Mutating a nanobody against a YraN family protein

The target was a YraN family protein from Arcanobacterium hippocoleae, possibly a single domain of it. Its binding site was a helical surface with a hydrophobic middle and polar edges, flanked by a loop and a strand.

Target sequence: MELTTKERTEIAAYTNRELGAWGEDLAVQMLATKGFSILARNWRCRYGEIDIVAFDPQDRAVIAMEVKTRRTVQSGLPEEAITVQKLQRLRILIVAWISAHREECRHLFWNELQVQVIAVDIRGDHYAIRYLREL

Starting nanobody sequence: EVQLVESGGGLVQPGGSLRLSCAASGGTLSGYPVGWFRQAPGKEREFVAAIFSSSGATAYADSVKGRFTISADNSKNTAYLQMNSLKPEDTAVYYCAKKASDDGLDWGQGTLVTVSS

Backbone model:
Amino acid sequence: MELTTKERTEIAAYTNRELGAWGEDLAVQMLATKGFSILARNWRCRYGEIDIVAFDPQDRAVIAMEVKTRRTVQSGLPEEAITVQKLQRLRILIVAWISAHREECRHLFWNELQVQVIAVDIRGDHYAIRYLREL
Amino acid sequence: EVQLVESGGGLVQPGGSLRLSCAASGGTLSGYPVGWFRQAPGKEREFVAAIFSSSGATAYADSVKGRFTISADNSKNTAYLQMNSLKPEDTAVYYCAKKASDDGLDWGQGTLVTVSS
């Protein structure tokens, strides 16, 4: 996917925090085009945090998601192992989230809890959004 | 600090049942998300089930849904995994995990389940 000239200029000046927020916004936009509803962003509890909680109406799934954004794509990075660790944590943490939000979610008739990691990789004038493997 | 000890693994025929236990010491399971994971030889550790016992919220992997049930008994500080209709592909070391206060999980040592005729 191609970045506009304005986007390239703004992104070049971003801190790591701003870049993460930009990548999260992109992930939310992509999820919306897939027909997902966004239930929460940047939810925190004493056990940790979840970047995005979304609902997939086709699978009737509530999905906890981590978004990772970076400026360089590197083959064979240890990030695959770190991604597995993050998915394991999200698998545990989603039950805390649904417990705290049971009333808000009853009208969805959800029947499944899922986890996902989304990678946003920037290369010069382009970016790519990848779904990392569900575990 | 928190120690998790799994038990209840063993050899069972296809179609059989086992109940795994995860006993905690040095801390409580109540008020924390708790899960079961499994790892077959040469494979990545995979999610099986999770529970938040204060609300009863549960999650299951698709491969075990309808066959496995996670539960907890807070008075015994123990989580359970009831495994029914066992298949050879359920053969794995089963691990209990609790969400730690940092970014990690506290893991047990594992209990081996072998499903074989």

All structures and binding effects described here were computed, and none has been checked by experiment. Residues are numbered sequentially along each chain, without an antibody numbering scheme.

In the starting model, the binder's Pro33, Phe37 and Leu105 gathered around the target's Ile92, while its Ala50 and Phe52 covered the target's Val95. CDR1 and the binder's Lys99 met the target's loop at Tyr47. The framework also formed a salt bridge, from its Lys65 to the target's Glu112.

The first mutant, D103I+L105Y, was predicted to bind far more weakly than the starting design. In CDR3, Asp103 had made a backbone hydrogen bond to the target's Arg89, and Leu105 had rested against the target's Gln88, Arg89 and Ile92. The mutant could not be placed reliably. Losing an acid near arginine or crowding the helix with tyrosine might have been responsible.

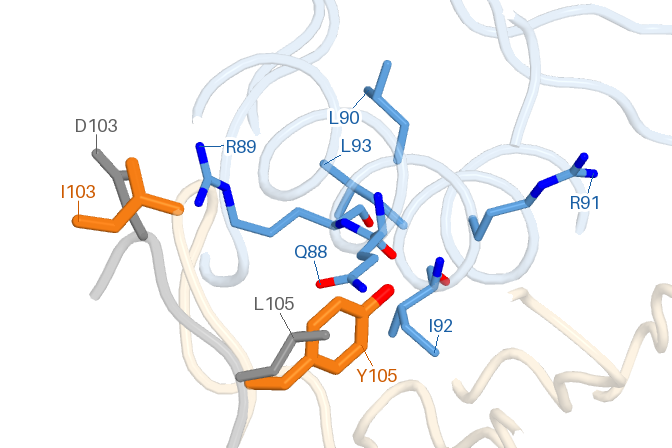
D103I+L105Y overlaid on the earlier pose, with old side chains gray, new ones orange and target residues, including Gln88, Arg89 and Ile92, blue. Throughout, dashed lines are the polar contacts of just the one model drawn; the text follows the consensus of the predictions, so the two can differ.

G31L+P33I, in CDR1, was strongly disfavored by the calculation. The binder's Gly31 had formed backbone hydrogen bonds to the target's Arg46 and Tyr47, and its Pro33 had touched the target's Tyr47 and Ile92. No dependable pose emerged. Glycine and proline both have unusual backbone preferences, so replacing them may have reshaped the loop.

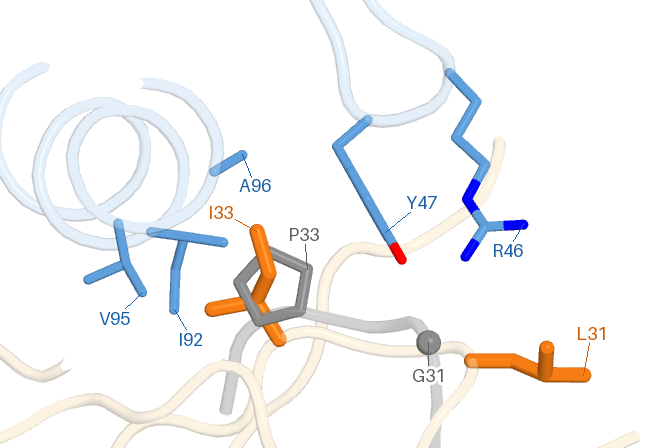
G31L+P33I beside the target's Arg46, Tyr47 and Ile92.

S55G+L105K was expected to be a much weaker binder. It removed the CDR2 hydroxyl that bonded to the target's Ser99 and put a charge where the binder's Leu105 had covered the target's Ile92. Burying lysine is usually costly, but with the binding mode uncertain, neither mutation could be singled out.

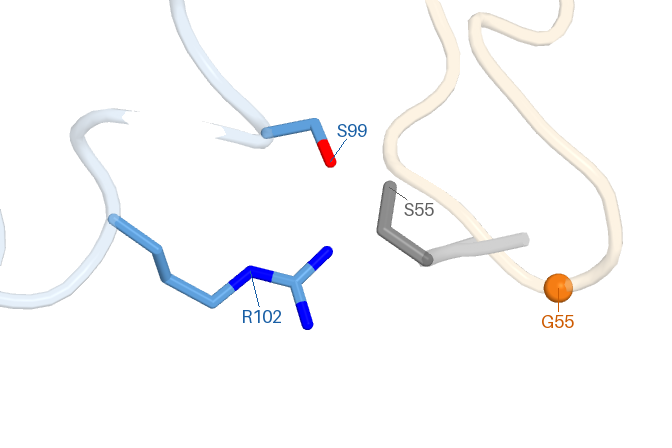
S55G overlaid on the earlier pose, near the target's Ser99 and Arg102.

Predicted affinity was also far lower for S55T+A57K. In CDR2, Ser55 had hydrogen-bonded to the target's Ser99 and Arg102, whereas Ala57 had only grazed that end of the helix. The model gave no trustworthy arrangement, leaving crowding by threonine or repulsion between lysine and the target's Arg102 as possibilities.

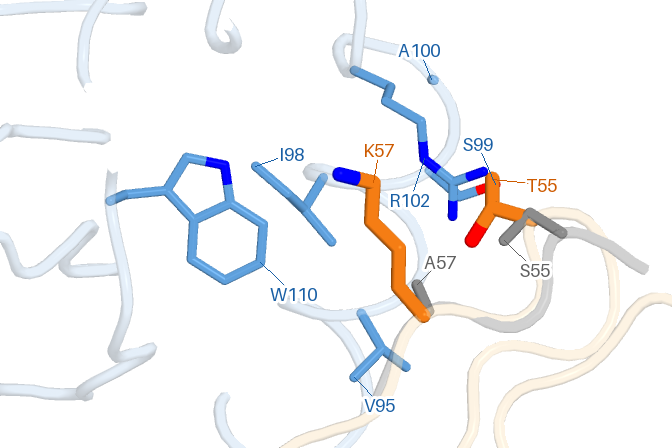
S55T+A57K overlaid on the earlier pose, near the target's Val95, Ser99 and Arg102.

Y32H+F52W was predicted to diminish binding. The binder's Tyr32 had leaned on the target's Tyr47, and its Phe52 had spanned the target's Tyr47, Val95, Ala96 and Ser99. Tryptophan may have been too large for that space, although the new contacts could not be established.

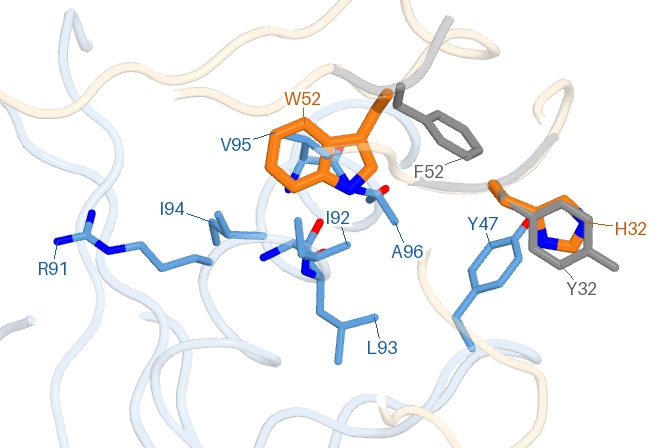
Y32H+F52W overlaid on the earlier pose, near the target's Tyr47, Val95 and Ala96.

K99V was predicted to boost binding and became the best design so far. In CDR3, Lys99 had touched the target's Tyr47 and hydrogen-bonded to its backbone. Valine gave up that bond but kept the contact and also reached the target's Ile92, suggesting that a compact nonpolar group suited this spot. Backbone hydrogen bonding to the target's Arg89 shifted from the binder's Asp103 to its Ala100, Asp102 and Gly104.

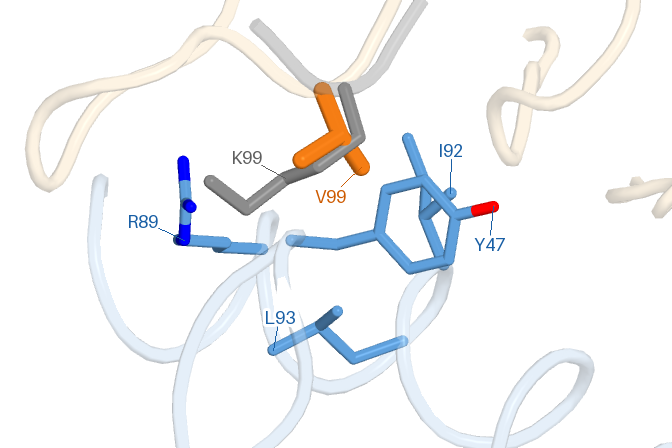
K99V among the target's Tyr47, Arg89, Ile92 and Leu93.

Added to that design, P33D was predicted to diminish binding sharply. The binder's proline had lain against the target's Tyr47 and Ile92, and with aspartate no convincing complex formed in the model. A carboxylate there would probably have to shed water without finding a compensating partner.

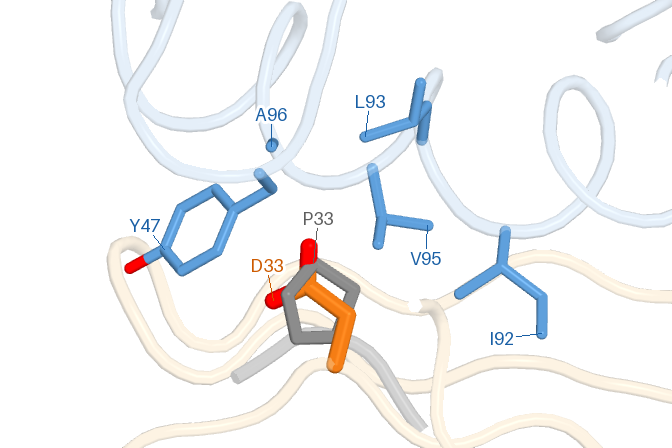
P33D overlaid on the earlier pose, near the target's Tyr47, Ile92 and Ala96.

Y32Q+A50S was predicted to bind more tightly, and both mutations were carried forward with K99V. The binder's Gln32 still touched the target's Tyr47. In CDR2, Ala50 had by then been resting on the target's Ile92, whereas serine met the target's Val95 and hydrogen-bonded to the backbone of its Arg91. A small hydroxyl with a partner could explain the gain, though neither mutation was tried alone.

Elsewhere, the binder's Pro33 reached the target's Ala96, its Arg45 gained a backbone hydrogen bond to the target's Gln88, and its Asp103 formed a salt bridge with the target's Lys86. Backbone bonds from the binder's Gly31 and Ala100 to the target's Arg46 and Arg89, respectively, were lost.

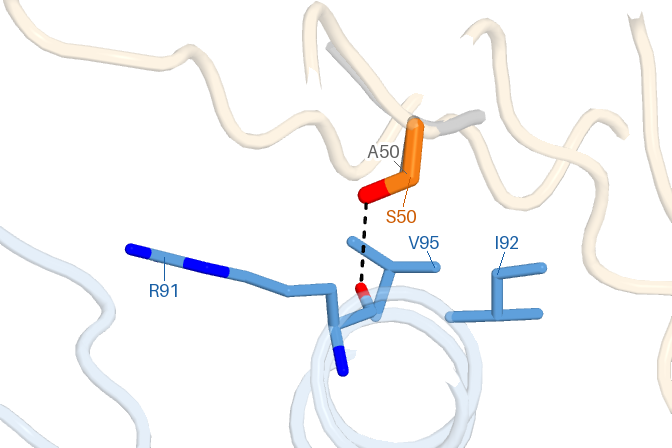
A50S beside the target's Arg91, Ile92 and Val95.

With P33I, predicted affinity was far lower than for the best design so far. Isoleucine retained proline's contacts with the target's Tyr47, Ile92 and Ala96 and added Leu93. However, the binder's Ser50 lost its hold on the target's Arg91 and Val95, and its Arg45 lost the bond to the target's Gln88. Extra bulk seemed to gain local contact at the expense of the wider fit.

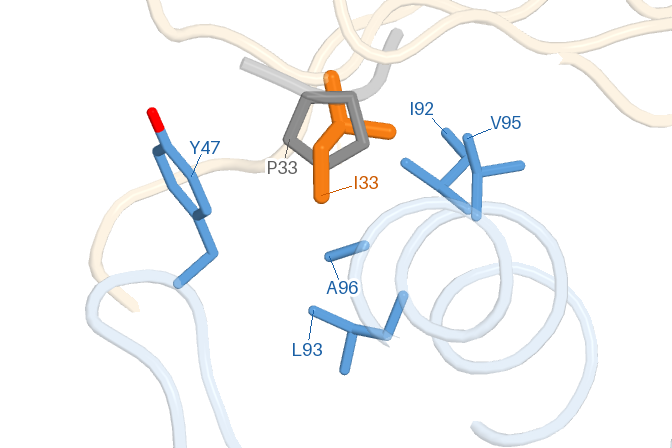
P33I among the target's Tyr47, Ile92, Leu93 and Ala96.

F52R was heavily disfavored by the calculation. The binder's Phe52 had covered the target's Val95, Ala96 and Ser99. The mutant adopted a different pose, with arginine bonding to the backbone of the target's Lys34 and touching its Gln58. The original, largely nonpolar patch probably suited a ring better than a charge.

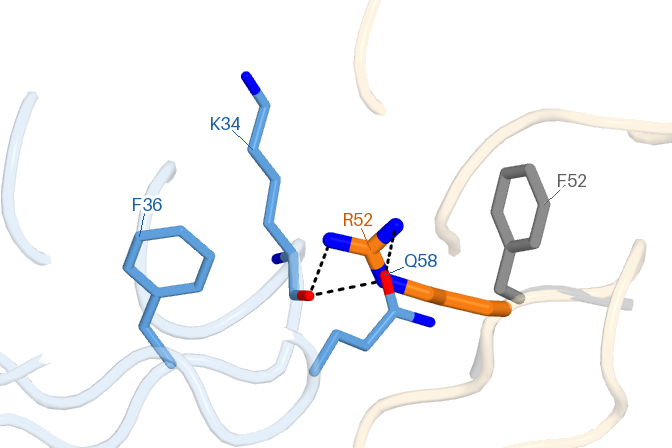
F52R near the target's Lys34, Phe36 and Gln58, with the old binder overlaid on the new pose.

A57G+V99I left predicted affinity about the same and was not kept. The binder's Gly57 made a backbone hydrogen bond to the target's Ser99, while its Ile99 met the target's Tyr47, Ile92 and Leu93 as valine had. Any gain may have been offset as the binder's Pro33 left the target's Ala96 and its Arg45 lost the bond to the target's Gln88.

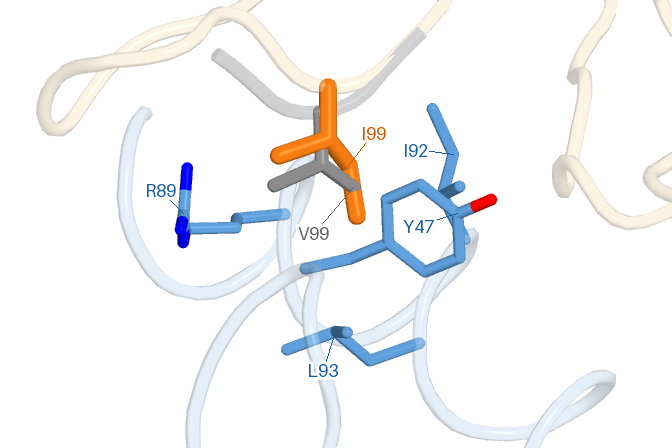
V99I among the target's Tyr47, Arg89, Ile92 and Leu93.

D102N made little difference to predicted binding and was also set aside. The binder's Asp102 had only brushed the target's Arg89, and asparagine made no lasting contact, although the neighboring Asp103 gained a salt bridge to that arginine. The side chain at this CDR3 position appeared to contribute little.

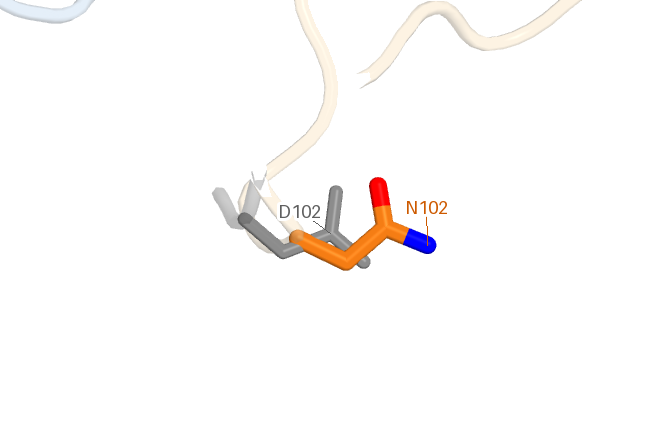
D102N, with no target residue close enough to be drawn.

S55G+A59T was expected to be a stronger binder and became the best design so far. Glycine gave up the contacts of the binder's Ser55 with the target's Ser99, but the binder's Ala57 gained a backbone hydrogen bond to that residue. Further along CDR2, Thr59 kept alanine's contact with the target's Leu113 and extended to its Val95. Either fuller packing or a loop adjustment could have helped. Since S55G was tolerated here, lysine became the likelier cause of the S55G+L105K result.

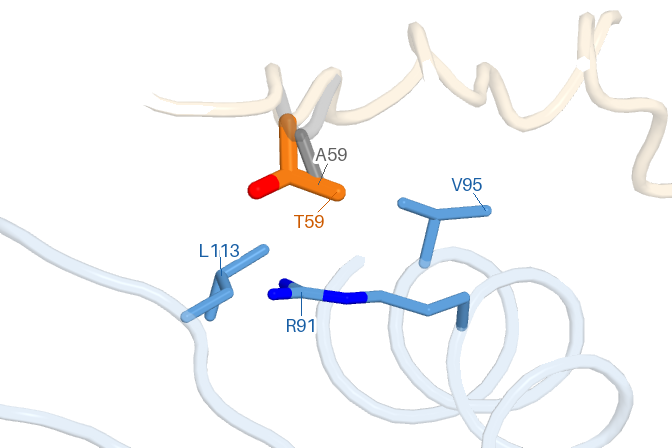
A59T beside the target's Arg91, Val95 and Leu113.

P33A+A57Y was predicted to bind more weakly than this new design. The binder's Tyr57 reached the target's Ile98, Ser99, Arg102 and Trp110 and hydrogen-bonded to the arginine, but lost alanine's contact with the target's Val95 and backbone bond to its Ser99. The binder's Ala33 touched only the target's Ile92, giving up Tyr47 and Ala96. These losses may have outweighed the added surface.

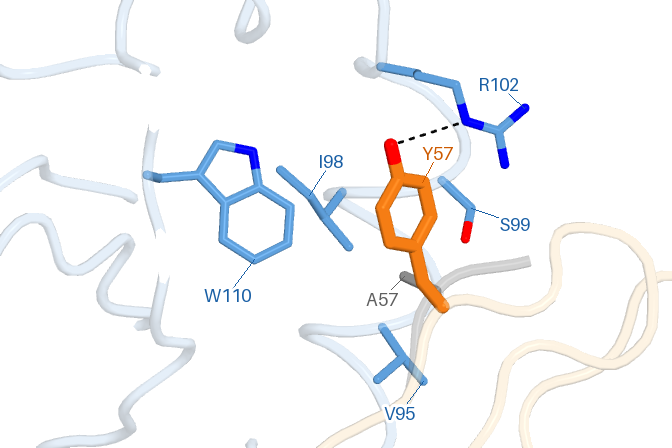
A57Y among the target's Ile98, Ser99, Arg102 and Trp110.

L105R was predicted to diminish binding greatly. Leucine had nestled against the target's Gln88, Arg89 and Ile92, whereas arginine found no stable partner. The binder's Gln32 also parted from the target's Tyr47, and its Ala57 lost the bond to the target's Ser99. A long, positive side chain was probably ill suited to a nonpolar spot beside another arginine.

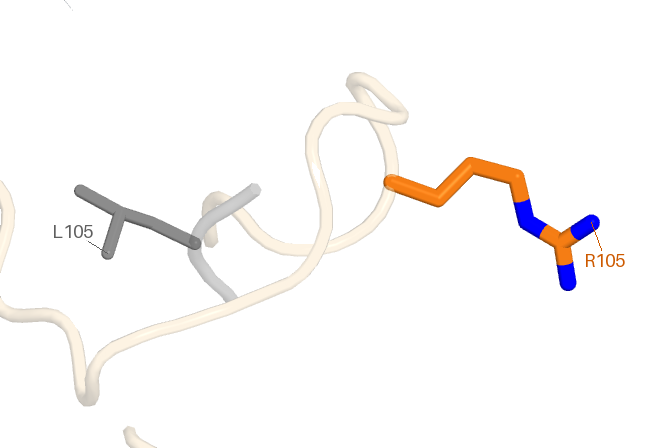
L105R, with the old binder overlaid on the new pose and no target residue near enough to draw.

L105F was likewise expected to be a much weaker binder. Phenylalanine touched the target's Gln88, Arg89 and Ile92 just as leucine had, and the binder's Ser50 gained contact with that isoleucine. The contacts did not explain the drop, but hydrophobicity alone was apparently insufficient here.

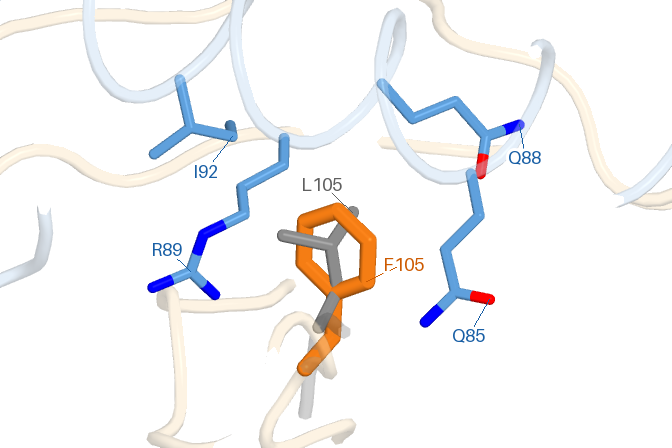
L105F beside the target's Gln85, Gln88, Arg89 and Ile92.

Predicted affinity was essentially unchanged for T58I+V99I, which was not adopted. Binder position 58 only skimmed the target's Val95 and Leu113 with either side chain. The binder's Ile99 kept valine's contacts with the target's Ile92 and Leu93 and traded Arg89 for Tyr47, again suggesting room for either branched residue.

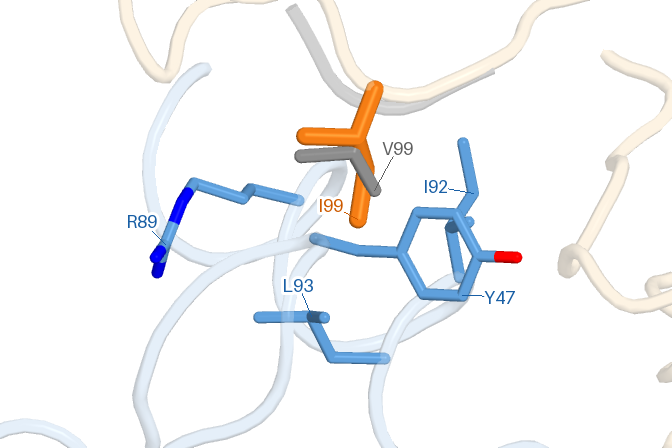
V99I beside the target's Tyr47, Arg89, Ile92 and Leu93.

P33E was predicted to bind far more weakly. Proline had fitted against the target's Tyr47, Ile92 and Ala96, and the glutamate mutant could not be positioned with confidence. As with aspartate, burying a charge and losing proline's rigidity were plausible causes.

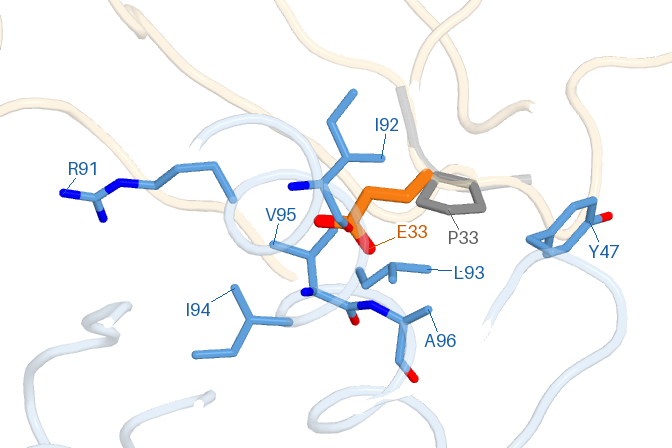
P33E overlaid on the earlier pose, near the target's Tyr47, Ile92 and Ala96.

The best design overall was Y32Q+A50S+S55G+A59T+K99V. It was predicted to bind far more tightly than the starting nanobody, and its interface was modeled with confidence.

Final nanobody sequence: EVQLVESGGGLVQPGGSLRLSCAASGGTLSGQPVGWFRQAPGKEREFVASIFSSGGATTYADSVKGRFTISADNSKNTAYLQMNSLKPEDTAVYYCAKVASDDGLDWGQGTLVTVSS

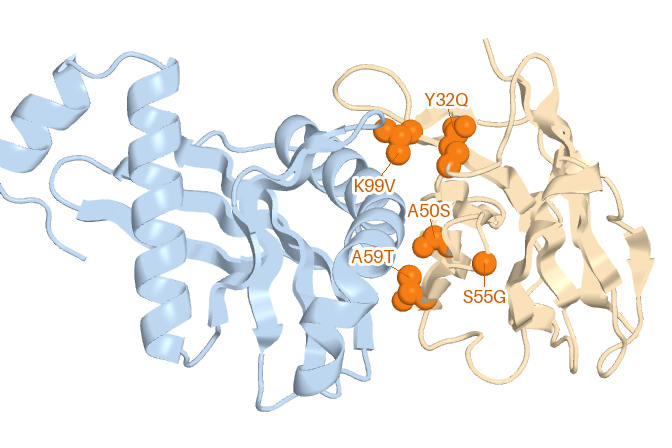
The whole final complex, with the target pale blue, the binder pale orange and side chains that differ from the start as orange spheres.

Taken together, the predictions favored close, mostly nonpolar packing around the target's Ile92 and Val95. On the binder, this meant proline at 33, phenylalanine at 52, leucine at 105 and a branched hydrophobic residue, valine or isoleucine, at 99. Small hydroxyl-bearing residues at 50 and 59 were favored in combination with glutamine at 32 and glycine at 55, respectively. The binder's framework residues Phe37, Arg45, Phe47, Lys65 and Trp107 supported the interface but were never varied, while its positions 58 and 102 appeared tolerant of the changes tried.

The predictions disfavored charged side chains at binder positions 33, 52 and 105, as well as larger hydrophobic ones at 33 and 105. They favored compact substitutions that preserved the surrounding fit over bulky ones that simply touched more of the target.